# Nanobody substitutions against a carrier domain protein

The target is a carrier domain-containing protein from unclassified Acidobacteriota.

Target sequence: MKHITADEAKRFVVAQLAHPIAAKGLIPENLPDNFDLLTEGIIDSLGFVDLVMALERYFDIKVDFGGLDPESLTVLGPISQYIAEKSRVASSRST

Starting nanobody (both chains are numbered sequentially): DVQLVESGGGLVQPGGSLRLSCAASESIFRGNVMAWYRQGPGEQRELVAVIDVDGGTRYADSVKGRFTISRDNAKNMVYLLMSNLRPEDTAVYYCNRFLGGPWGQGTQVTVSS

Predicted complex (target, then binder):
Amino acid sequence: MKHITADEAKRFVVAQLAHPIAAKGLIPENLPDNFDLLTEGIIDSLGFVDLVMALERYFDIKVDFGGLDPESLTVLGPISQYIAEKSRVASSRST
Amino acid sequence: DVQLVESGGGLVQPGGSLRLSCAASESIFRGNVMAWYRQGPGEQRELVAVIDVDGGTRYADSVKGRFTISRDNAKNMVYLLMSNLRPEDTAVYYCNRFLGGPWGQGTQVTVSS
Repeated sequence: MKHITADEAKRFVVAQLAHPIAAKGLIPENLPDNFDLLTEGIIDSLGFVDLVMALERYFDIKVDFGGLDPESLTVLGPISQYIAEKSRVASSRST
Repeated sequence: DVQLVESGGGLVQPGGSLRLSCAASESIFRGNVMAWYRQGPGEQRELVAVIDVDGGTRYADSVKGRFTISRDNAKNMVYLLMSNLRPEDTAVYYCNRFLGGPWGQGTQVTVSS
């Protein structure tokens, strides 16, 4: 799989959460990058744990809880950028 | 009243077991999802296990089936029962509320023959 962009990562995150987003009457494609998934009530803390684990499995990355402000990772833009950066650092060799 | 004290670490052989304990202040513990993390030599601090106030749990794939997180809400304690330990489980283990800081000193677990 190729390196992904922050926008591709954002689409994956939103797709994982499509049901709770729709339940709030929101349109997934319209969510701004400063949208906080926890404080806006899209997910609870266990829901965010599930999201992190899904991201780790799908993108083959490890989230570093010691090196980041974990509270910023609940925000749609920052988490999407983090995933994109980690996908580049994890660096699958592509020919 | 901001205090996390991890304990119960030690040196153990592969296949062995340890039980870690975490004493947390009421402000960190009450009403919060609690987690164990670990950081191996030269590694990033990774999530190991999570437990919510009602006892719902989640585990990293690397420890699922071997580790059990539990909590005692009356005592503000979190525990991690580690079984069938492997050398790759060697790390400093940290307890905290999920998505919280600051951190305690952690407790060292070393799995070596």

All structures and binding changes described here are computational predictions, not experimental observations.

## 1. V50M

In the starting design, our first baseline, binder V50 in CDR2 packs against target L46 and V49. With methionine there, predicted binding is much weaker. The mutant has no reliable pose, perhaps because a longer side chain cannot fit where valine sits.

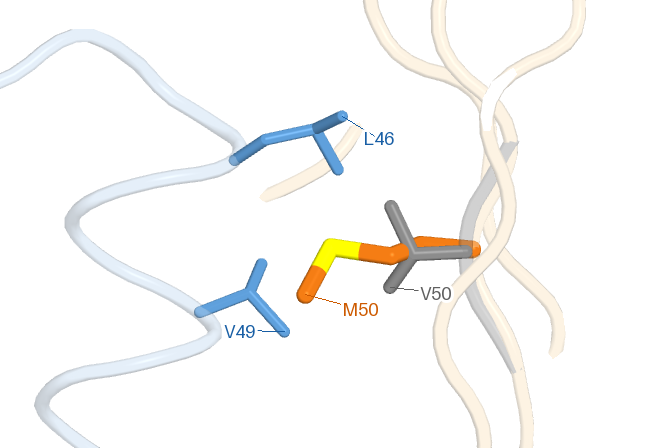
V50M laid onto the earlier pose near target L46 and V49, with the old side chain gray, the new one orange and target residues blue. These views use one predicted model apiece and draw its polar contacts as dashes; the text follows the consensus of the predictions, so the two can differ.

## 2. V33T and Y59T

Binder V33 in CDR1 rests on target S45, while Y59 in CDR2 only grazes target M53. Predicted affinity is higher, and this mutant becomes the baseline. Both threonines keep the same partners. A small hydroxyl-bearing residue may suit the neighboring serine, but the contacts do not explain the gain or show which substitution provides it.

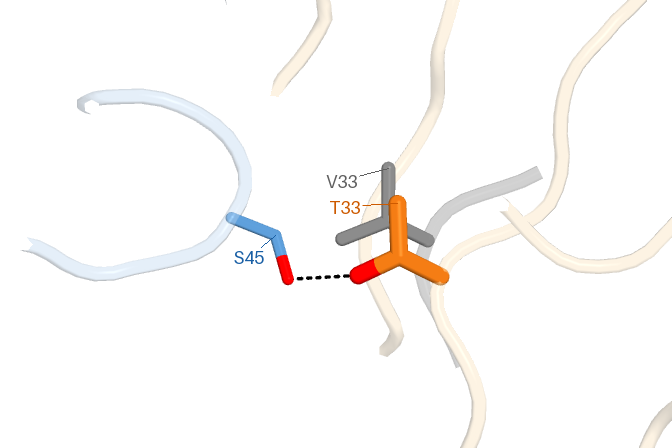
V33T beside target S45.

## 3. V50I, D52M, R58I and R97Y

In CDR2, V50 touches target V49 and D52 touches target L46, while R58 lies across both and forms a salt bridge with target D50. R97 in CDR3 pairs with target E71. Computed binding goes down sharply, and no dependable pose emerges. Removing the arginines from their acidic partners is a plausible cause, though crowding at position 50 could also contribute.

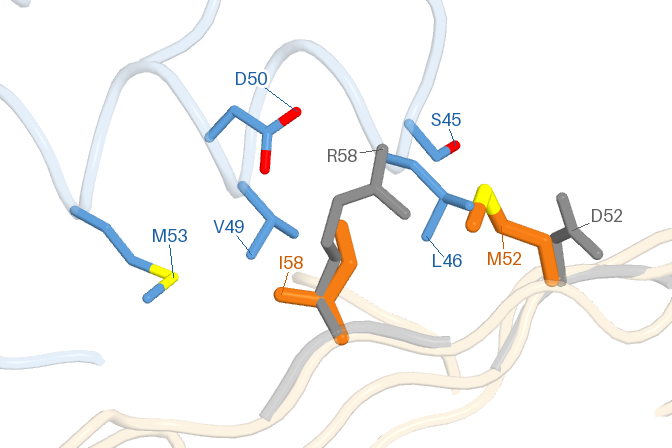
R58I and D52M overlaid on the earlier pose, with target S45, L46, V49, D50 and M53.

## 4. L99T

Binder L99 in CDR3 sits against target F48 and P70. The modelled interaction gets weaker with threonine. T99 touches target E71 instead, and framework L47 loses its contact with target V49. Threonine is probably too short and polar to cover the hydrophobic patch as leucine does.

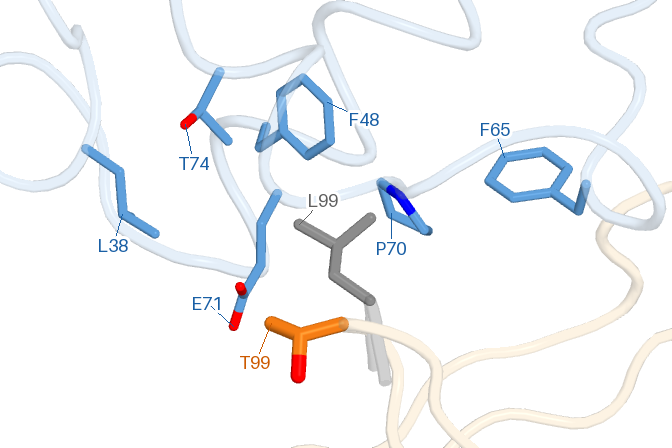
L99T among target residues including F48, F65, P70 and E71.

## 5. T33G, V50E, G56F and T57S

Binder T33 contacts target S45 and V50 contacts target V49, while G56 and T57 in CDR2 merely brush target L46. This mutant is far less likely to bind, by the model, and cannot be placed with confidence. A charged glutamate against a hydrophobic surface is one suspect, but the substitutions cannot be judged separately.

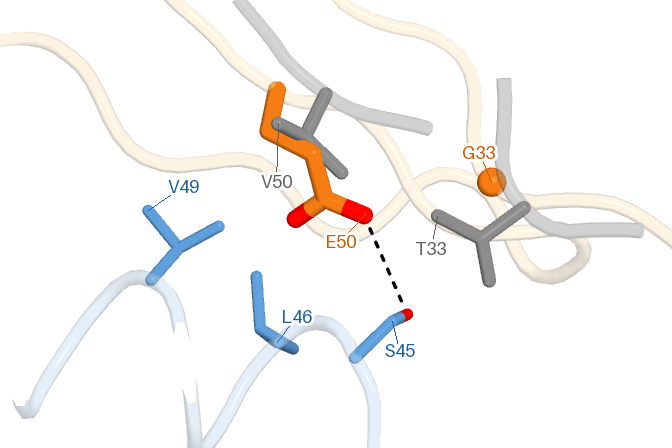
V50E and T33G near target S45, L46 and V49.

## 6. T33I and R58Y

These substitutions replace the threonine on target S45 and the arginine spanning target L46, V49 and D50. Predicted affinity is much lower, with no trustworthy pose. Tyrosine cannot form the salt bridge, and isoleucine may be too bulky beside the serine.

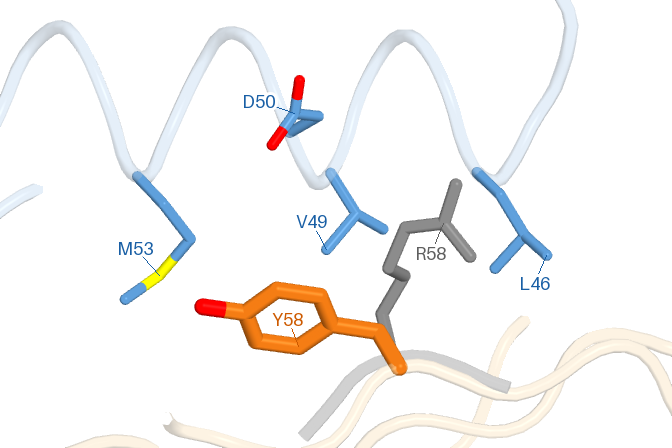
R58Y with target L46, V49, D50 and M53.

## 7. T33I, D52G, T57I and L99H

In the baseline, T33 meets target S45, D52 packs against target L46, T57 skims that same leucine, and L99 covers target F48 and P70. Computed binding falls steeply, and the model finds no convincing arrangement. R58 is retained, so it is not enough on its own. Disturbing all three CDRs at once may remove too much close packing.

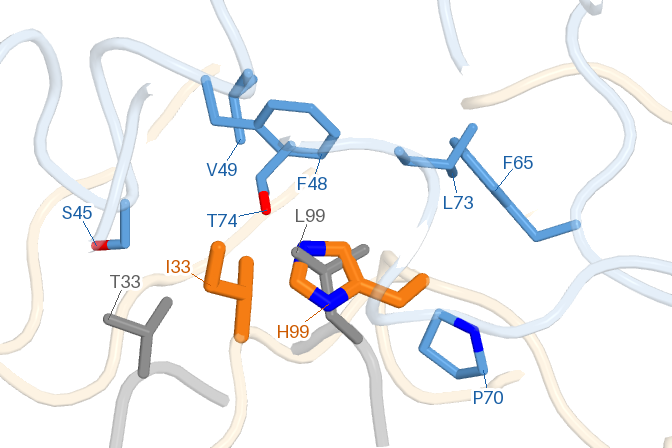
L99H and T33I with target residues including S45, F48, F65 and P70.

## 8. R58V and L99K

Binder R58 supplies packing and the salt bridge to target D50, and L99 supplies hydrophobic contact with target F48 and P70. Predicted binding is weaker.

V58 touches target L46, V49 and M53 but cannot pair with D50. K99 trades leucine's partners for a salt bridge with target E71. Binder F98 picks up target P70, while T33 leaves target S45 and framework R45 loses a backbone hydrogen bond to target D64. The new charge pair apparently does not repay these losses.

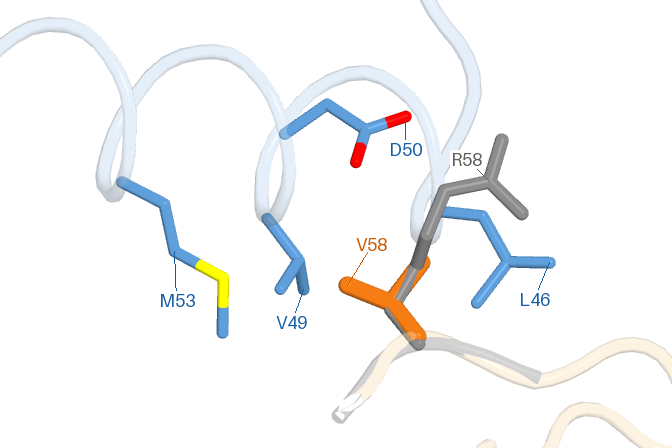
R58V facing target L46, V49, D50 and M53.

## 9. R97D

Binder R97 forms a salt bridge with target E71. Reversing its charge makes the modelled interaction weaker. D97 has no lasting target contact, although F98 gains one with target S45. The lost charge pair is the likely cause, possibly compounded by repulsion between the acids.

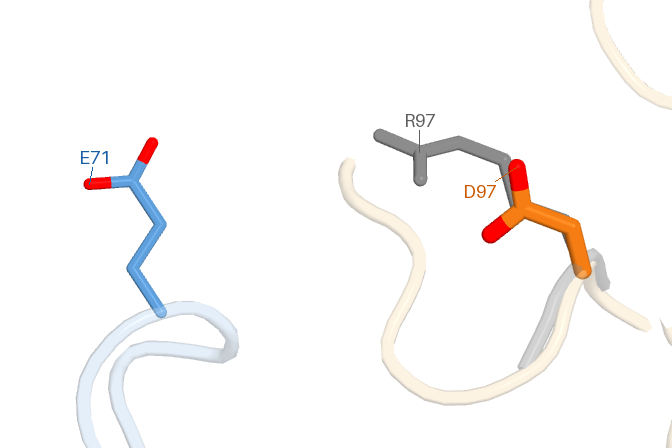
R97D near target E71.

## 10. G56S, R58F, R97Y and F98D

Binder G56 lies at the edge of target L46, R58 and R97 pair with target D50 and E71, and F98 in CDR3 packs against target F48, V49 and F65. By the model, this mutant is much less likely to bind, and its pose is unresolved. It strips out those salt bridges and puts an acid on a hydrophobic patch, either of which could be costly.

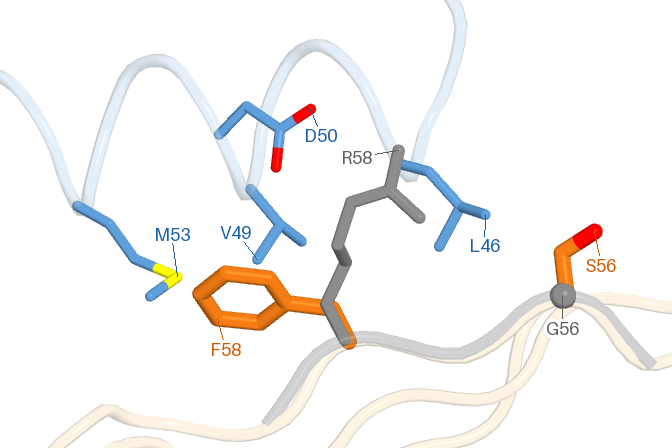
R58F and G56S superposed on the earlier pose, with target L46, V49, D50 and M53.

## 11. R58N

Here only R58 changes, the residue that lies over target L46 and V49 and pairs with target D50. Computed binding goes down.

N58 keeps the packing partners and hydrogen bonds to target D50 and the backbone of target L46. Elsewhere, binder D52 loses target L46, while F98 gains target S45 and L99 gains target E71. Neutral hydrogen bonds seem a poor replacement for arginine's charge and reach.

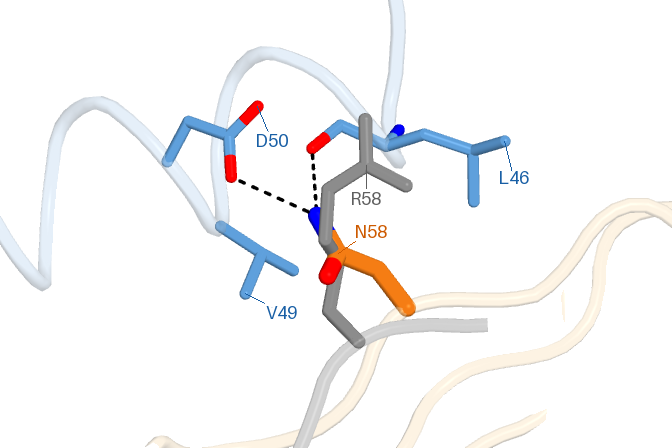
R58N with target L46, V49 and D50.

## 12. G101R

Binder G101 in CDR3 makes no consistent contact with the target. With arginine, predicted binding is stronger, and the substitution joins the baseline. R101 hydrogen bonds to the backbone of target F65 and L68 and packs against target P70. Its long side chain probably helps by reaching loop carbonyls that glycine leaves unused.

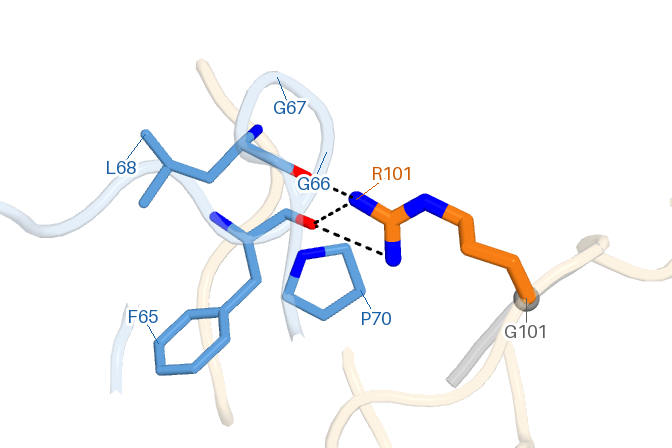
G101R beside the target stretch F65 to L68 and P70.

## 13. D52N, D54G, G56N and F98L

In CDR2, D52 rests on target L46, D54 has no stable partner, and G56 only grazes that leucine. F98 contacts target F48, V49 and F65. Predicted affinity is higher, so all four substitutions are carried forward.

The CDR2 contacts stay much the same. L98 packs against target S45 and V49, and binder T33 now hydrogen bonds to S45. Leucine may let the binder settle more snugly, and shedding two aspartates may suit an acidic target surface, but no single substitution can be credited.

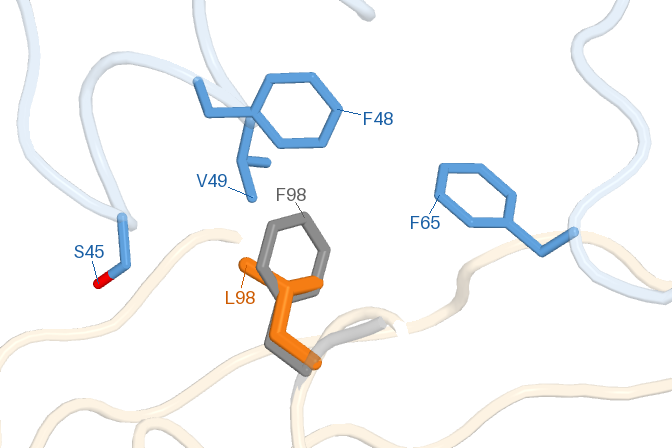
F98L with target S45, F48, V49 and F65.

## 14. N56S and R58W

Binder N56 lightly touches target L46, and R58 still spans target L46, V49 and D50. The modelled interaction gets weaker.

S56 remains peripheral, while W58 packs against target V49 and M53 with no salt bridge. Binder V50 gains target L46 as N52 loses it, and framework K64 is no longer close to the like-charged target R57. Even with that relief, aromatic packing seems not to replace the pairing with D50.

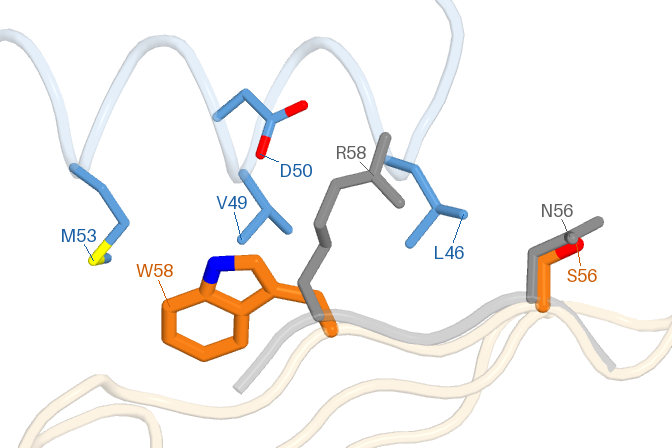
R58W and N56S near target L46, V49, D50 and M53.

## 15. L99P and R101K

Binder L99 now covers target F48, F65 and P70, and R101 bonds to the backbone of target F65 and L68. Computed binding goes down a long way.

P99 touches target P70 and E71 but neither phenylalanine, K101 only brushes target D69, and binder L98 loses target S45 and V49. Proline may distort CDR3, while lysine keeps the charge but lacks arginine's broad hydrogen-bonding group.

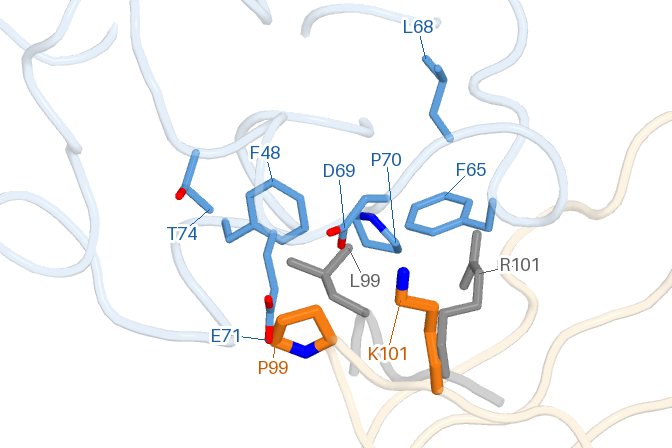
L99P and R101K with target residues including F48, F65, L68, D69 and P70.

## 16. T33I, N52D, R58W and R101G

Binder T33 hydrogen bonds to target S45, N52 contacts target L46, R58 pairs with target D50, and R101 holds the target's loop backbone. Predicted binding is far weaker, and no credible pose remains. The mutant gives up polar anchors in every CDR, which probably explains the drop.

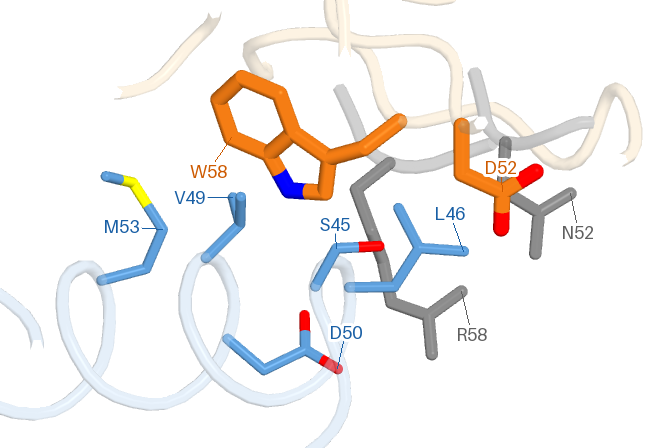
R58W and N52D with target S45, L46, V49, D50 and M53.

## What this target wants from a binder

The best design is mutant 13, carrying V33T, D52N, D54G, G56N, Y59T, F98L and G101R. Its predicted affinity is much higher than the starting design's, and its interface is modelled with confidence.

Final sequence: DVQLVESGGGLVQPGGSLRLSCAASESIFRGNTMAWYRQGPGEQRELVAVINVGGNTRTADSVKGRFTISRDNAKNMVYLLMSNLRPEDTAVYYCNRLLGRPWGQGTQVTVSS

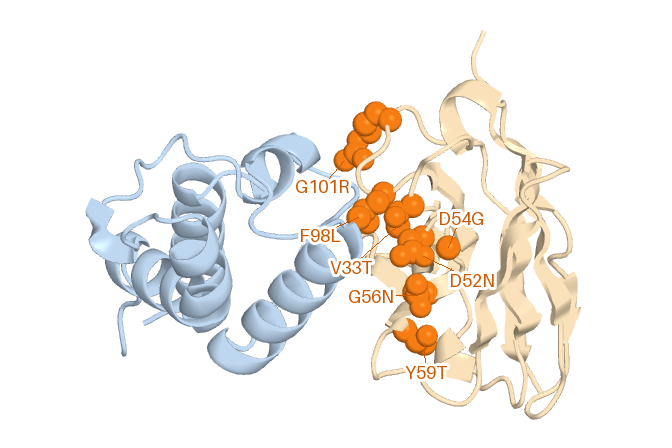
The final complex, with the target pale blue, the binder pale orange and side chains that differ from the start as orange spheres.

The predictions favor moderately sized aliphatic residues against the target's hydrophobic surface: binder V50 and L98 on target V49, and L99 on target F48, F65 and P70. Around them, they favor arginine at binder 58 for target D50, at 97 for target E71, and at 101 for the backbone of target F65 and L68. Small polar T33 and N52 fit beside target S45 and L46, though both arrived with other changes.

The framework also carries the interface, although it was never varied. Binder Y37 and L47 pack against target F65, and R45 bonds to its backbone. Binder Q44, E46 and D61 make polar contacts with target K86, K62 and R57, respectively.

The predictions argue against lengthening V50, making position 99 polar, or giving up the arginines. Every mutant with isoleucine at 33 or proline at 99 also fares poorly, though always alongside other substitutions.